Dihydroxyacetone kinase subunit L poses a problem of mixed chemistry at the site considered here. Nonpolar side chains, mostly on helices, lie alongside glycine-containing loops and positively charged arginine and lysine residues. A binder has to cover the nonpolar surface while leaving the nearby charges and backbone groups either paired or exposed to water.

Target sequence: MDRETRKRLIVAVANRVIASADELTDLDRAIGDGDHGTNMRRGFEAVLAAADELSAKSLSESLKGLGTTLVMKVGGASGPLYGTLFMSLGKTLADEVSLEQVADAVAAAIDAVKARGKSEAGQKTMLDVFFPVLAVLREGGGDFPARLRAAARLAAENTVPMKAIRGRASFLGERSIGHMDPGARSSELIVDAVADVMEGCA

The starting design was a 72-residue helical minibinder: SRLRFPSEAFREAVKELFRIRLIYRLQGESKDAFVAAMRKQFKDLPPDERRIYERALEEVAENDVDDYIDFL

Computed backbone of the complex, before any changes:
């Protein structure tokens, strides 16, 4: 993976999350503190400002740097969780990527986020997007970017009927049902941006 | 007022040091390396602020970083 592609990925992800910050905050207002979008914008604005510097590094070091930036700049639990996700990807991915290596890296990142957040599938979190995304990565095949988007979108929608078990939303109990998880939506946006770059649309 | 300031300032210092501790852990650095680096930085702080950060460092160093995710 060359520097231009690393930069396109970093910029596409950052811009997509920043552009959706108000939507993410509105989702978070329903079941949380109402600051997820504000927190994510702050973190990804810092990522965007560093995009030239990050992309000048290997894919491994770019992802690790993205991870440390998110730990420091994204407020709430999302900073540590997204930071752990990207740091794990950086530990497992090199510039010469294959679909199998990406799938293995996402599987390792899922395990790291599970441990950090003390969470599992079905608990109304970002993990609920990454498990179906991993399944698509493992399956491979044609129309791959579109299948990634579809899996991430369906997974985010499938959080709507879930009862929150973790985080601030868990204090709502049954009242958390009927609202999309903001962390699942932000994870979907990241997947969408990656799929856009894969199709040459970003 | 002292009780209020240590409580709020202590909480914020713990959050900040927890984030830095997590970065050290994610980078594979030891707890001792984290503690040493923080103590070096604290030497430049005003005495009242230094006391708060040294207490917060003790708290962060004695606990599992994973227990503090929801605290943030």
């Amino acid at each position: 993976m060359d520097r231009e592609t690393r930069k396109r990925l970093i910029v596409a992800v950052a811009n997509r999350v920043i552009a959706s910050a108000d939507e993410l905050t509105d989702l978070d207002r329903a079941i949380g503190d109402g600051d997820h979008g504000t927190n994510m914008r702050r973190g990804f604005e810092a990522v965007l400002a560093a995009a030239d510097e990050l992309s000048a590094k290997s894919l491994s070091e770019s992802l690790k740097g993205l991870g440390t930036t998110l730990v420091m700049k994204v407020g709430g639990a999302s900073g540590p969780l997204y930071g752990t996700l990207f740091m794990s990807l950086g530990k497992t991915l090199a510039d010469e990527v294959s679909l199998e290596q990406v799938a293995d890296a996402v599987a390792a990142a899922i395990d790291a986020v599970k441990a950090r957040g003390k969470s599992e599938a079905g608990q109304k979190t970002m993990l609920d997007v990454f498990f179906p995304v991993l399944a698509v990565l493992r399956e491979g095949g044609g129309d791959f970017p579109a299948r990634l988007r579809a899996a991430a979108r369906l997974a985010a929608e499938n959080t709507v009927p879930m009862k929150a078990i973790r985080g601030r939303a868990s204090f709502l109990g049954e009242r958390s049902i009927g609202h999309m998880d903001p962390g699942a939506r932000s994870s979907e946006l990241i997947v969408d941006a990656v799929a856009d770059v894969m199709e040459g649309c970003a | 007022s002292r009780l209020r300031f240590p409580s709020e300032a202590f909480r914020e210092a713990v959050k900040e040091l927890f984030r830095i501790r997590l970065i050290y852990r994610l980078q594979g650095e030891s707890k001792d390396a984290f503690v040493a680096a923080m103590r070096k930085q604290f030497k430049d702080l005003p005495p009242d602020e230094r006391r708060i950060y040294e207490r917060a460092l003790e708290e962060v160093a004695e606990n599992d970083v994973d227990d503090y995710i929801d605290f943030l």

All structures and binding effects described here were predicted by computation, and none was measured. Each candidate carried one mutation, chosen by a script, and was compared with the baseline, the best design up to that point. Mutations always refer to the binder.

## Candidate 1: Arg19Glu

Arg19, in binder helix 1, lay against target Val71 and Met72 and hydrogen-bonded to the backbone of target Val71 and Val74. Arg19Glu made predicted binding much weaker and was discarded. The variant could not be placed reliably on the target. Glutamate is shorter than arginine and cannot donate hydrogen bonds to backbone carbonyls, so it probably reproduced neither kind of contact well.

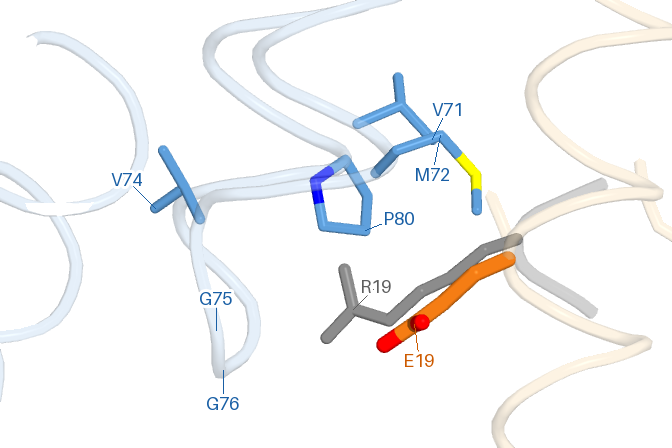
Arg19Glu laid onto the earlier design's pose, with the old side chain gray, the new one orange and target residues, including Val71, Met72 and Val74, blue. In every panel, a dashed line is a polar contact in that particular model; a bond that most other predictions lack is treated as absent in the text.

## Candidate 2: Ile69Gln

Ile69, in binder helix 4, rested on target Ala77, Pro80 and Arg116. The Ile69Gln variant had lower computed affinity than the baseline and was set aside. Gln69 only grazed target Arg116 and Gly117. Binder Tyr68 gained contact with target Pro80 and Arg116, while binder Leu72 left target Gly76. A polar amide apparently suited this patch less well than a branched hydrocarbon.

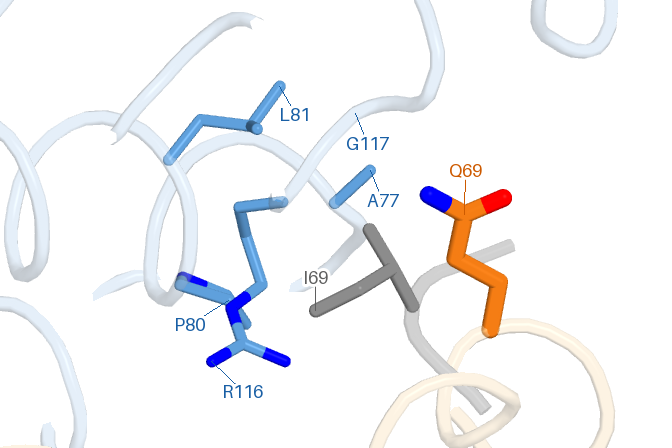
Ile69Gln with target Ala77, Pro80, Leu81, Arg116 and Gly117.

## Candidate 3: Arg19His

Arg19His put an imidazole ring in place of the arginine that reached target Val71, Met72 and Val74. The modelled outcome was a large loss of binding, and arginine stayed. No dependable binding geometry emerged. Histidine can donate a hydrogen bond and is mostly neutral, which suggested that the position needed arginine's reach or positive charge, beyond the mere absence of an acid.

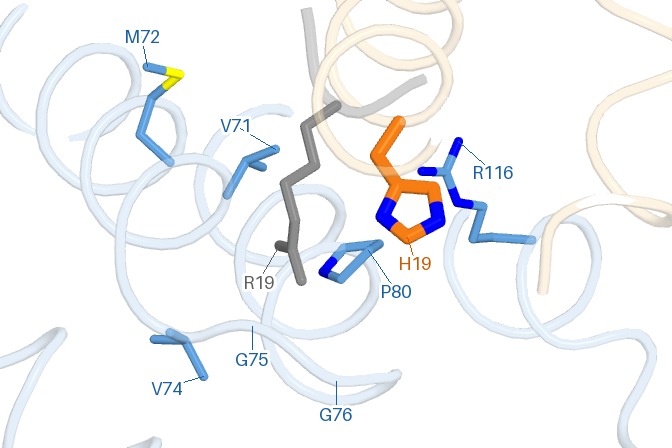
Arg19His with target residues including Val71, Met72 and Val74.

## Candidate 4: Asp67Lys

Asp67, in binder helix 4, formed a salt bridge with target Lys118. With Asp67Lys, binding was predicted to weaken relative to the baseline, which was retained. The variant's position on the target was uncertain. Reversing the charge presumably turned an attraction into a repulsion between lysines.

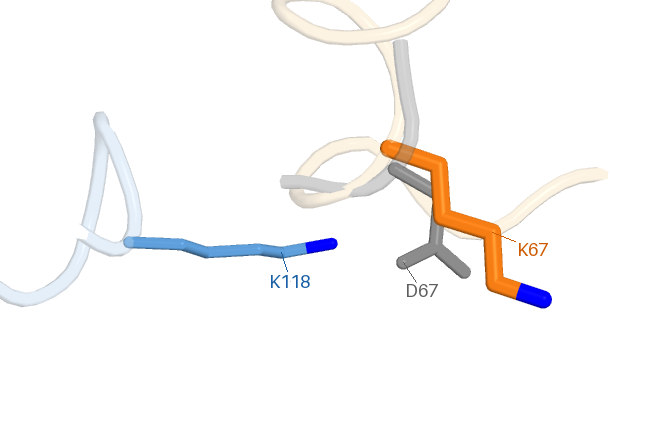
Asp67Lys with target Lys118.

## Candidate 5: Leu72Met

Leu72, the binder's last residue, sat in a loop against target Gly76 and Pro80. Leu72Met made predicted binding stronger and entered the baseline. The new methionine kept the contact with target Pro80 but not that with Gly76. Its flexible, unbranched chain may have fitted the proline ring better, although the contacts alone did not explain the gain.

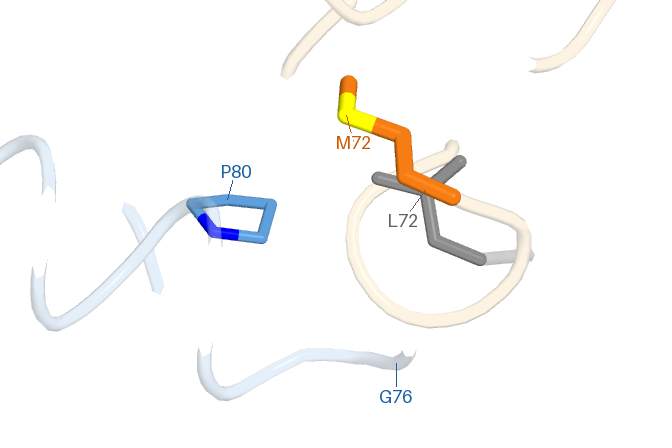
Leu72Met with target Gly76 and Pro80.

## Candidate 6: Arg25Leu

Arg25, in binder helix 1, held its positive charge near that of target Arg116. The Arg25Leu variant had lower predicted affinity than the baseline and was dropped. Leu25 made only marginal contact with target Arg116, and binder Leu22 lost its packing against that residue, while binder Met72 gained contact with target Gly76. Any relief of charge repulsion may have been outweighed by the disturbed packing.

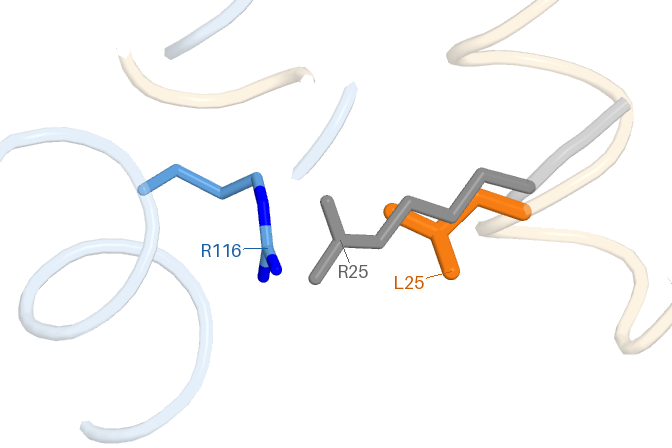
Arg25Leu with target Arg116.

## Candidate 7: Arg55Gln

Arg55, in binder helix 3, had no persistent contact with the target. The computed outcome of Arg55Gln was a loss of binding, so the baseline stood. Gln55 also lacked steady contact. Removing a charge can alter interactions within a binder, but the interface offered no explanation.

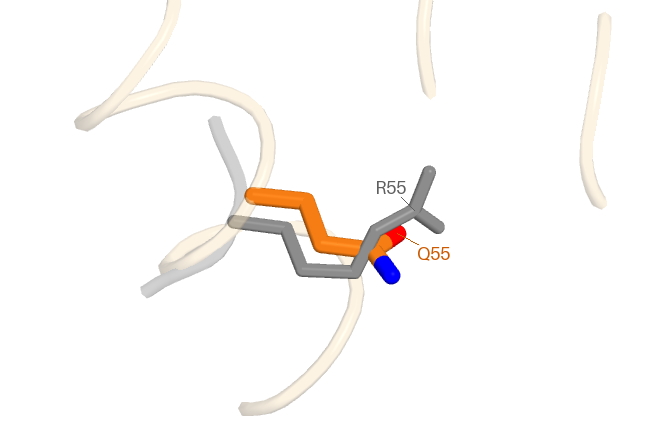
Arg55Gln, with no target residue near enough to be drawn.

## Candidate 8: Leu22Gln

Leu22, in binder helix 1, nestled among target Val71, Pro80 and Arg116. With Leu22Gln, modelled binding weakened sharply relative to the baseline, and leucine was kept. The prediction did not settle on a trustworthy complex. Placing an amide among these nonpolar groups, including the hydrocarbon stem of the arginine, would probably cost it water contacts without adequate compensation.

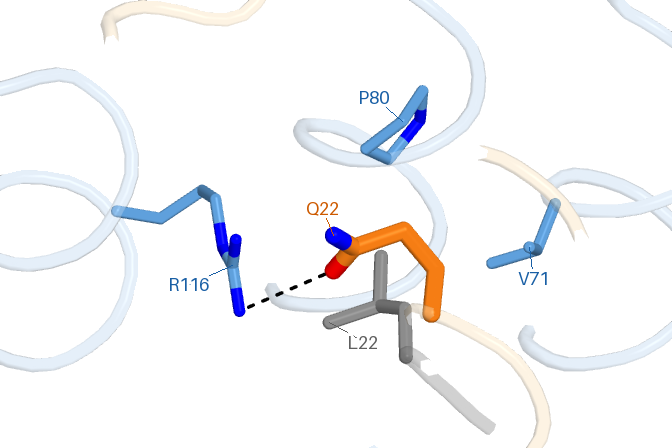
Leu22Gln with target Val71, Pro80 and Arg116.

## Candidate 9: Tyr68His

Tyr68, in binder helix 4, lay between interface residues but had no steady target contact in the baseline. Tyr68His made predicted binding much stronger and was carried forward with Leu72Met.

His68 did not engage the target steadily either. Its neighbour Ile69, however, gained a backbone-to-backbone hydrogen bond with target Ala77 and packing against target Leu81, while binder Arg19 lost its hydrogen bond to target Val71. The benefit therefore seemed indirect, with the smaller ring perhaps letting helix 4 settle more closely on the target.

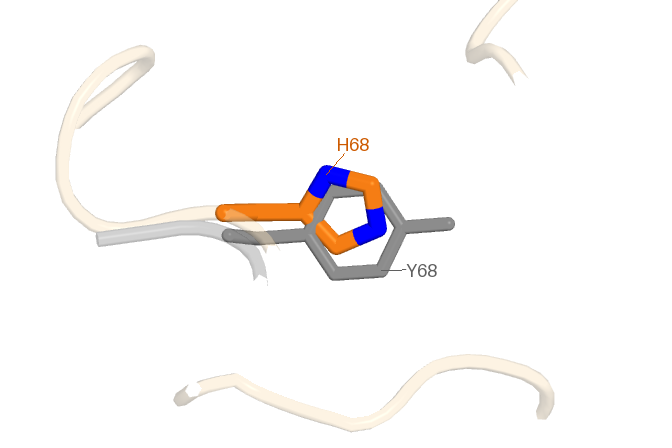
Tyr68His, with no target residue close enough to appear.

## Candidate 10: Glu62Lys

Glu62Lys reversed a charge in binder helix 3, at a position without lasting target contact. The variant's computed affinity was similar to that of the baseline, and it was not adopted. Lys62 likewise found no stable partner on the target, and was probably too far from its basic residues to matter.

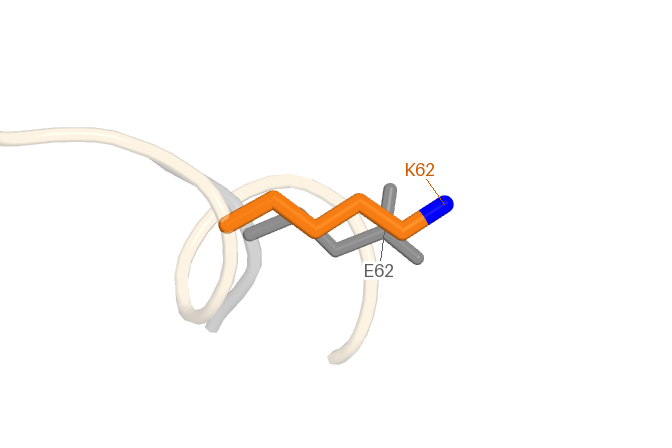
Glu62Lys, with no target residue within drawing range.

## Candidate 11: Arg19Thr

In the current baseline, binder Arg19 still lay against target Val71 and Met72, but without its earlier hydrogen bonds to the backbone. The predicted outcome of Arg19Thr was a large loss of binding, and the mutation was rejected. No reliable bound arrangement was found. Threonine, like glutamate and histidine, lacks arginine's length and full positive charge, so these properties may have mattered more than any particular hydrogen bond.

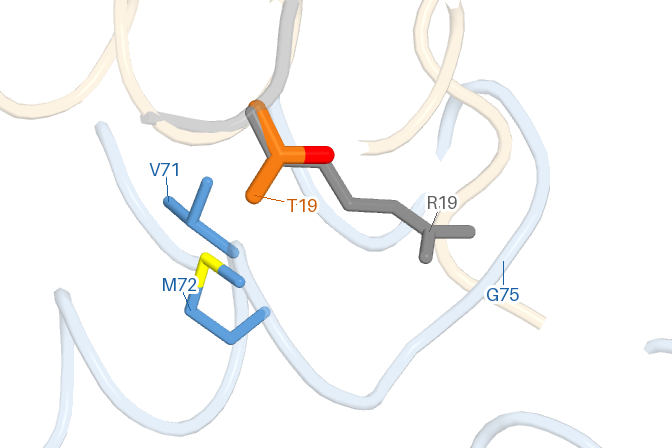
Arg19Thr laid onto the earlier design's pose, with target Val71, Met72 and Gly75.

## Candidate 12: Arg55Gln

Arg55Gln recurred, now on the baseline containing His68, where this helix 3 arginine still made no sustained target contact. Predicted binding was essentially unchanged, and the baseline was retained. Gln55 again stayed out of the interface. The contrast with its earlier loss could reflect the changed background or variation between predictions, and the contacts did not distinguish these.

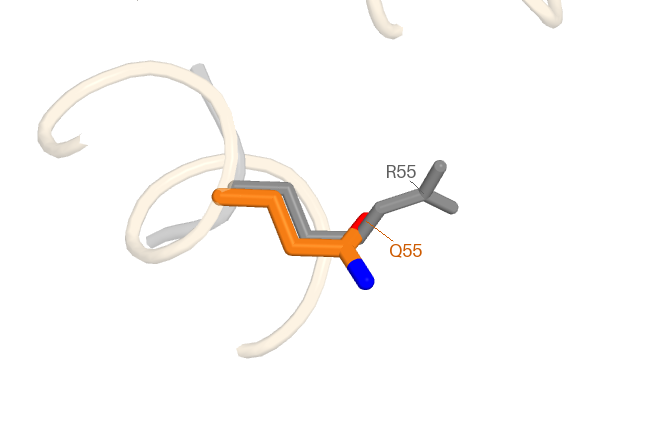
Arg55Gln, with no target residue close enough to be shown.

## Candidate 13: Ala56Gly

Ala56, also in binder helix 3, had no regular contact with the target. Ala56Gly made no appreciable difference to modelled binding and was not kept. Gly56 formed no steady contact either. Glycine tends to destabilize helices, but any such cost was not evident in the binding prediction.

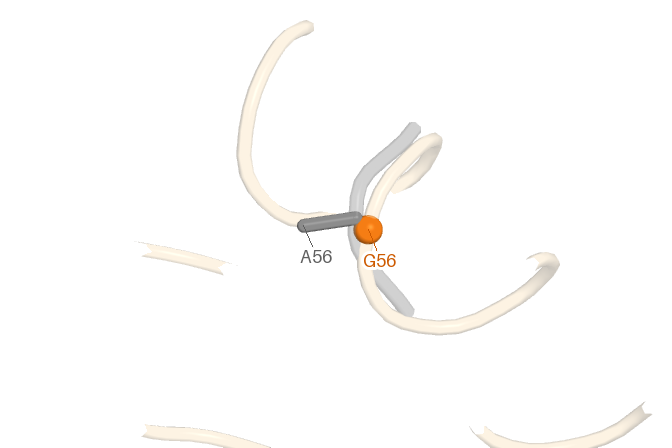
Ala56Gly, with no target residue near enough to be included.

## Candidate 14: Asp66Val

Asp66, in binder helix 4, leaned against target Arg116 and formed a salt bridge with it. The Asp66Val variant had far lower predicted affinity than the baseline and was discarded. Val66 held no steady target contact, and binder Ile69 lost its backbone hydrogen bond to target Ala77. Binder Arg19 regained hydrogen bonds to the backbone of target Val71 and Val74, which did not compensate. The salt bridge probably both attracted the target and helped to position helix 4.

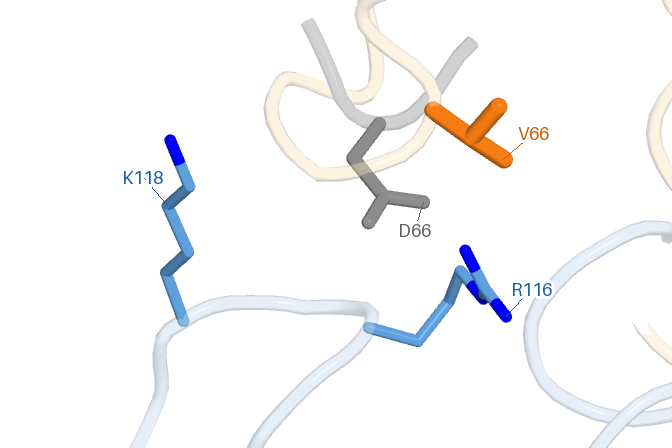
Asp66Val with target Arg116 and Lys118.

## Candidate 15: Met72Gly

Met72Gly removed the binder's terminal side chain, which rested on target Pro80. Computed binding weakened greatly relative to the baseline, and methionine stayed. Gly72 merely brushed target Gly75 and Gly76. Binder Ile69 lost both its hydrogen bond and its packing with target Ala77, and binder Asp66 lost its packing against target Arg116. Binder Phe71 gained contact with target Pro80, and binder Arg19 recovered its hydrogen bonds to the target backbone. A nonpolar terminal side chain thus appeared to help hold the adjoining helix in place.

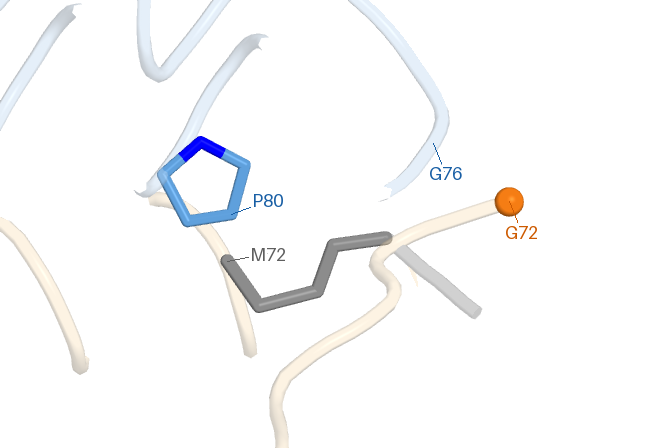
Met72Gly with target Gly76 and Pro80.

## The final design and the preferences of the site

The best design combined Leu72Met and Tyr68His. It was predicted to bind far better than the starting design, and its interface was modelled with confidence.

Final sequence: SRLRFPSEAFREAVKELFRIRLIYRLQGESKDAFVAAMRKQFKDLPPDERRIYERALEEVAENDVDDHIDFM

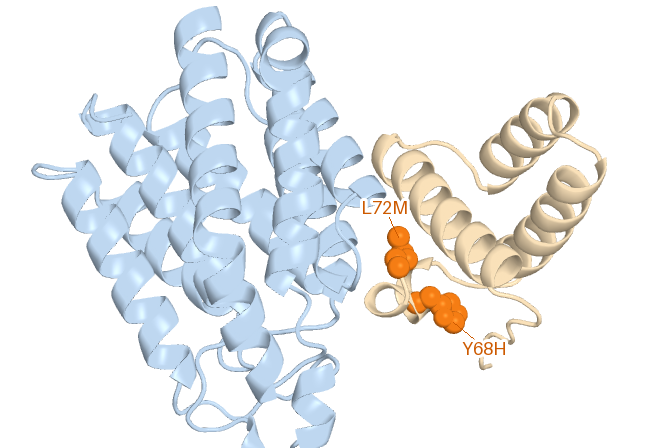
The whole final complex, with the target pale blue, the binder pale orange and the side chains changed by Tyr68His and Leu72Met as orange spheres.

The predictions favored a nonpolar core around target Pro80, supplied by binder Leu22, Ile69 and Met72, together with a long, positively charged arginine at binder position 19 against target Val71 and Met72. Binder Ile20, Ile23 and Leu26 extended the nonpolar face but were never varied. Beside this core, the predictions favored acidic residues at binder positions 66 and 67, paired with target Arg116 and Lys118. They also preferred histidine to tyrosine at position 68, apparently because it let the backbone of binder Ile69 bond to target Ala77.

The changes to avoid in the binder, according to the predictions, were glutamine at 22 or 69, shorter side chains at 19, loss of either aspartate at 66 or 67, and glycine at 72. Leucine at 25 was also disfavored, even though it removed a like charge near target Arg116. The mutations tried in helix 3 brought no gain, and the modelled interface rested on helix 1, helix 4 and the binder's terminal residue.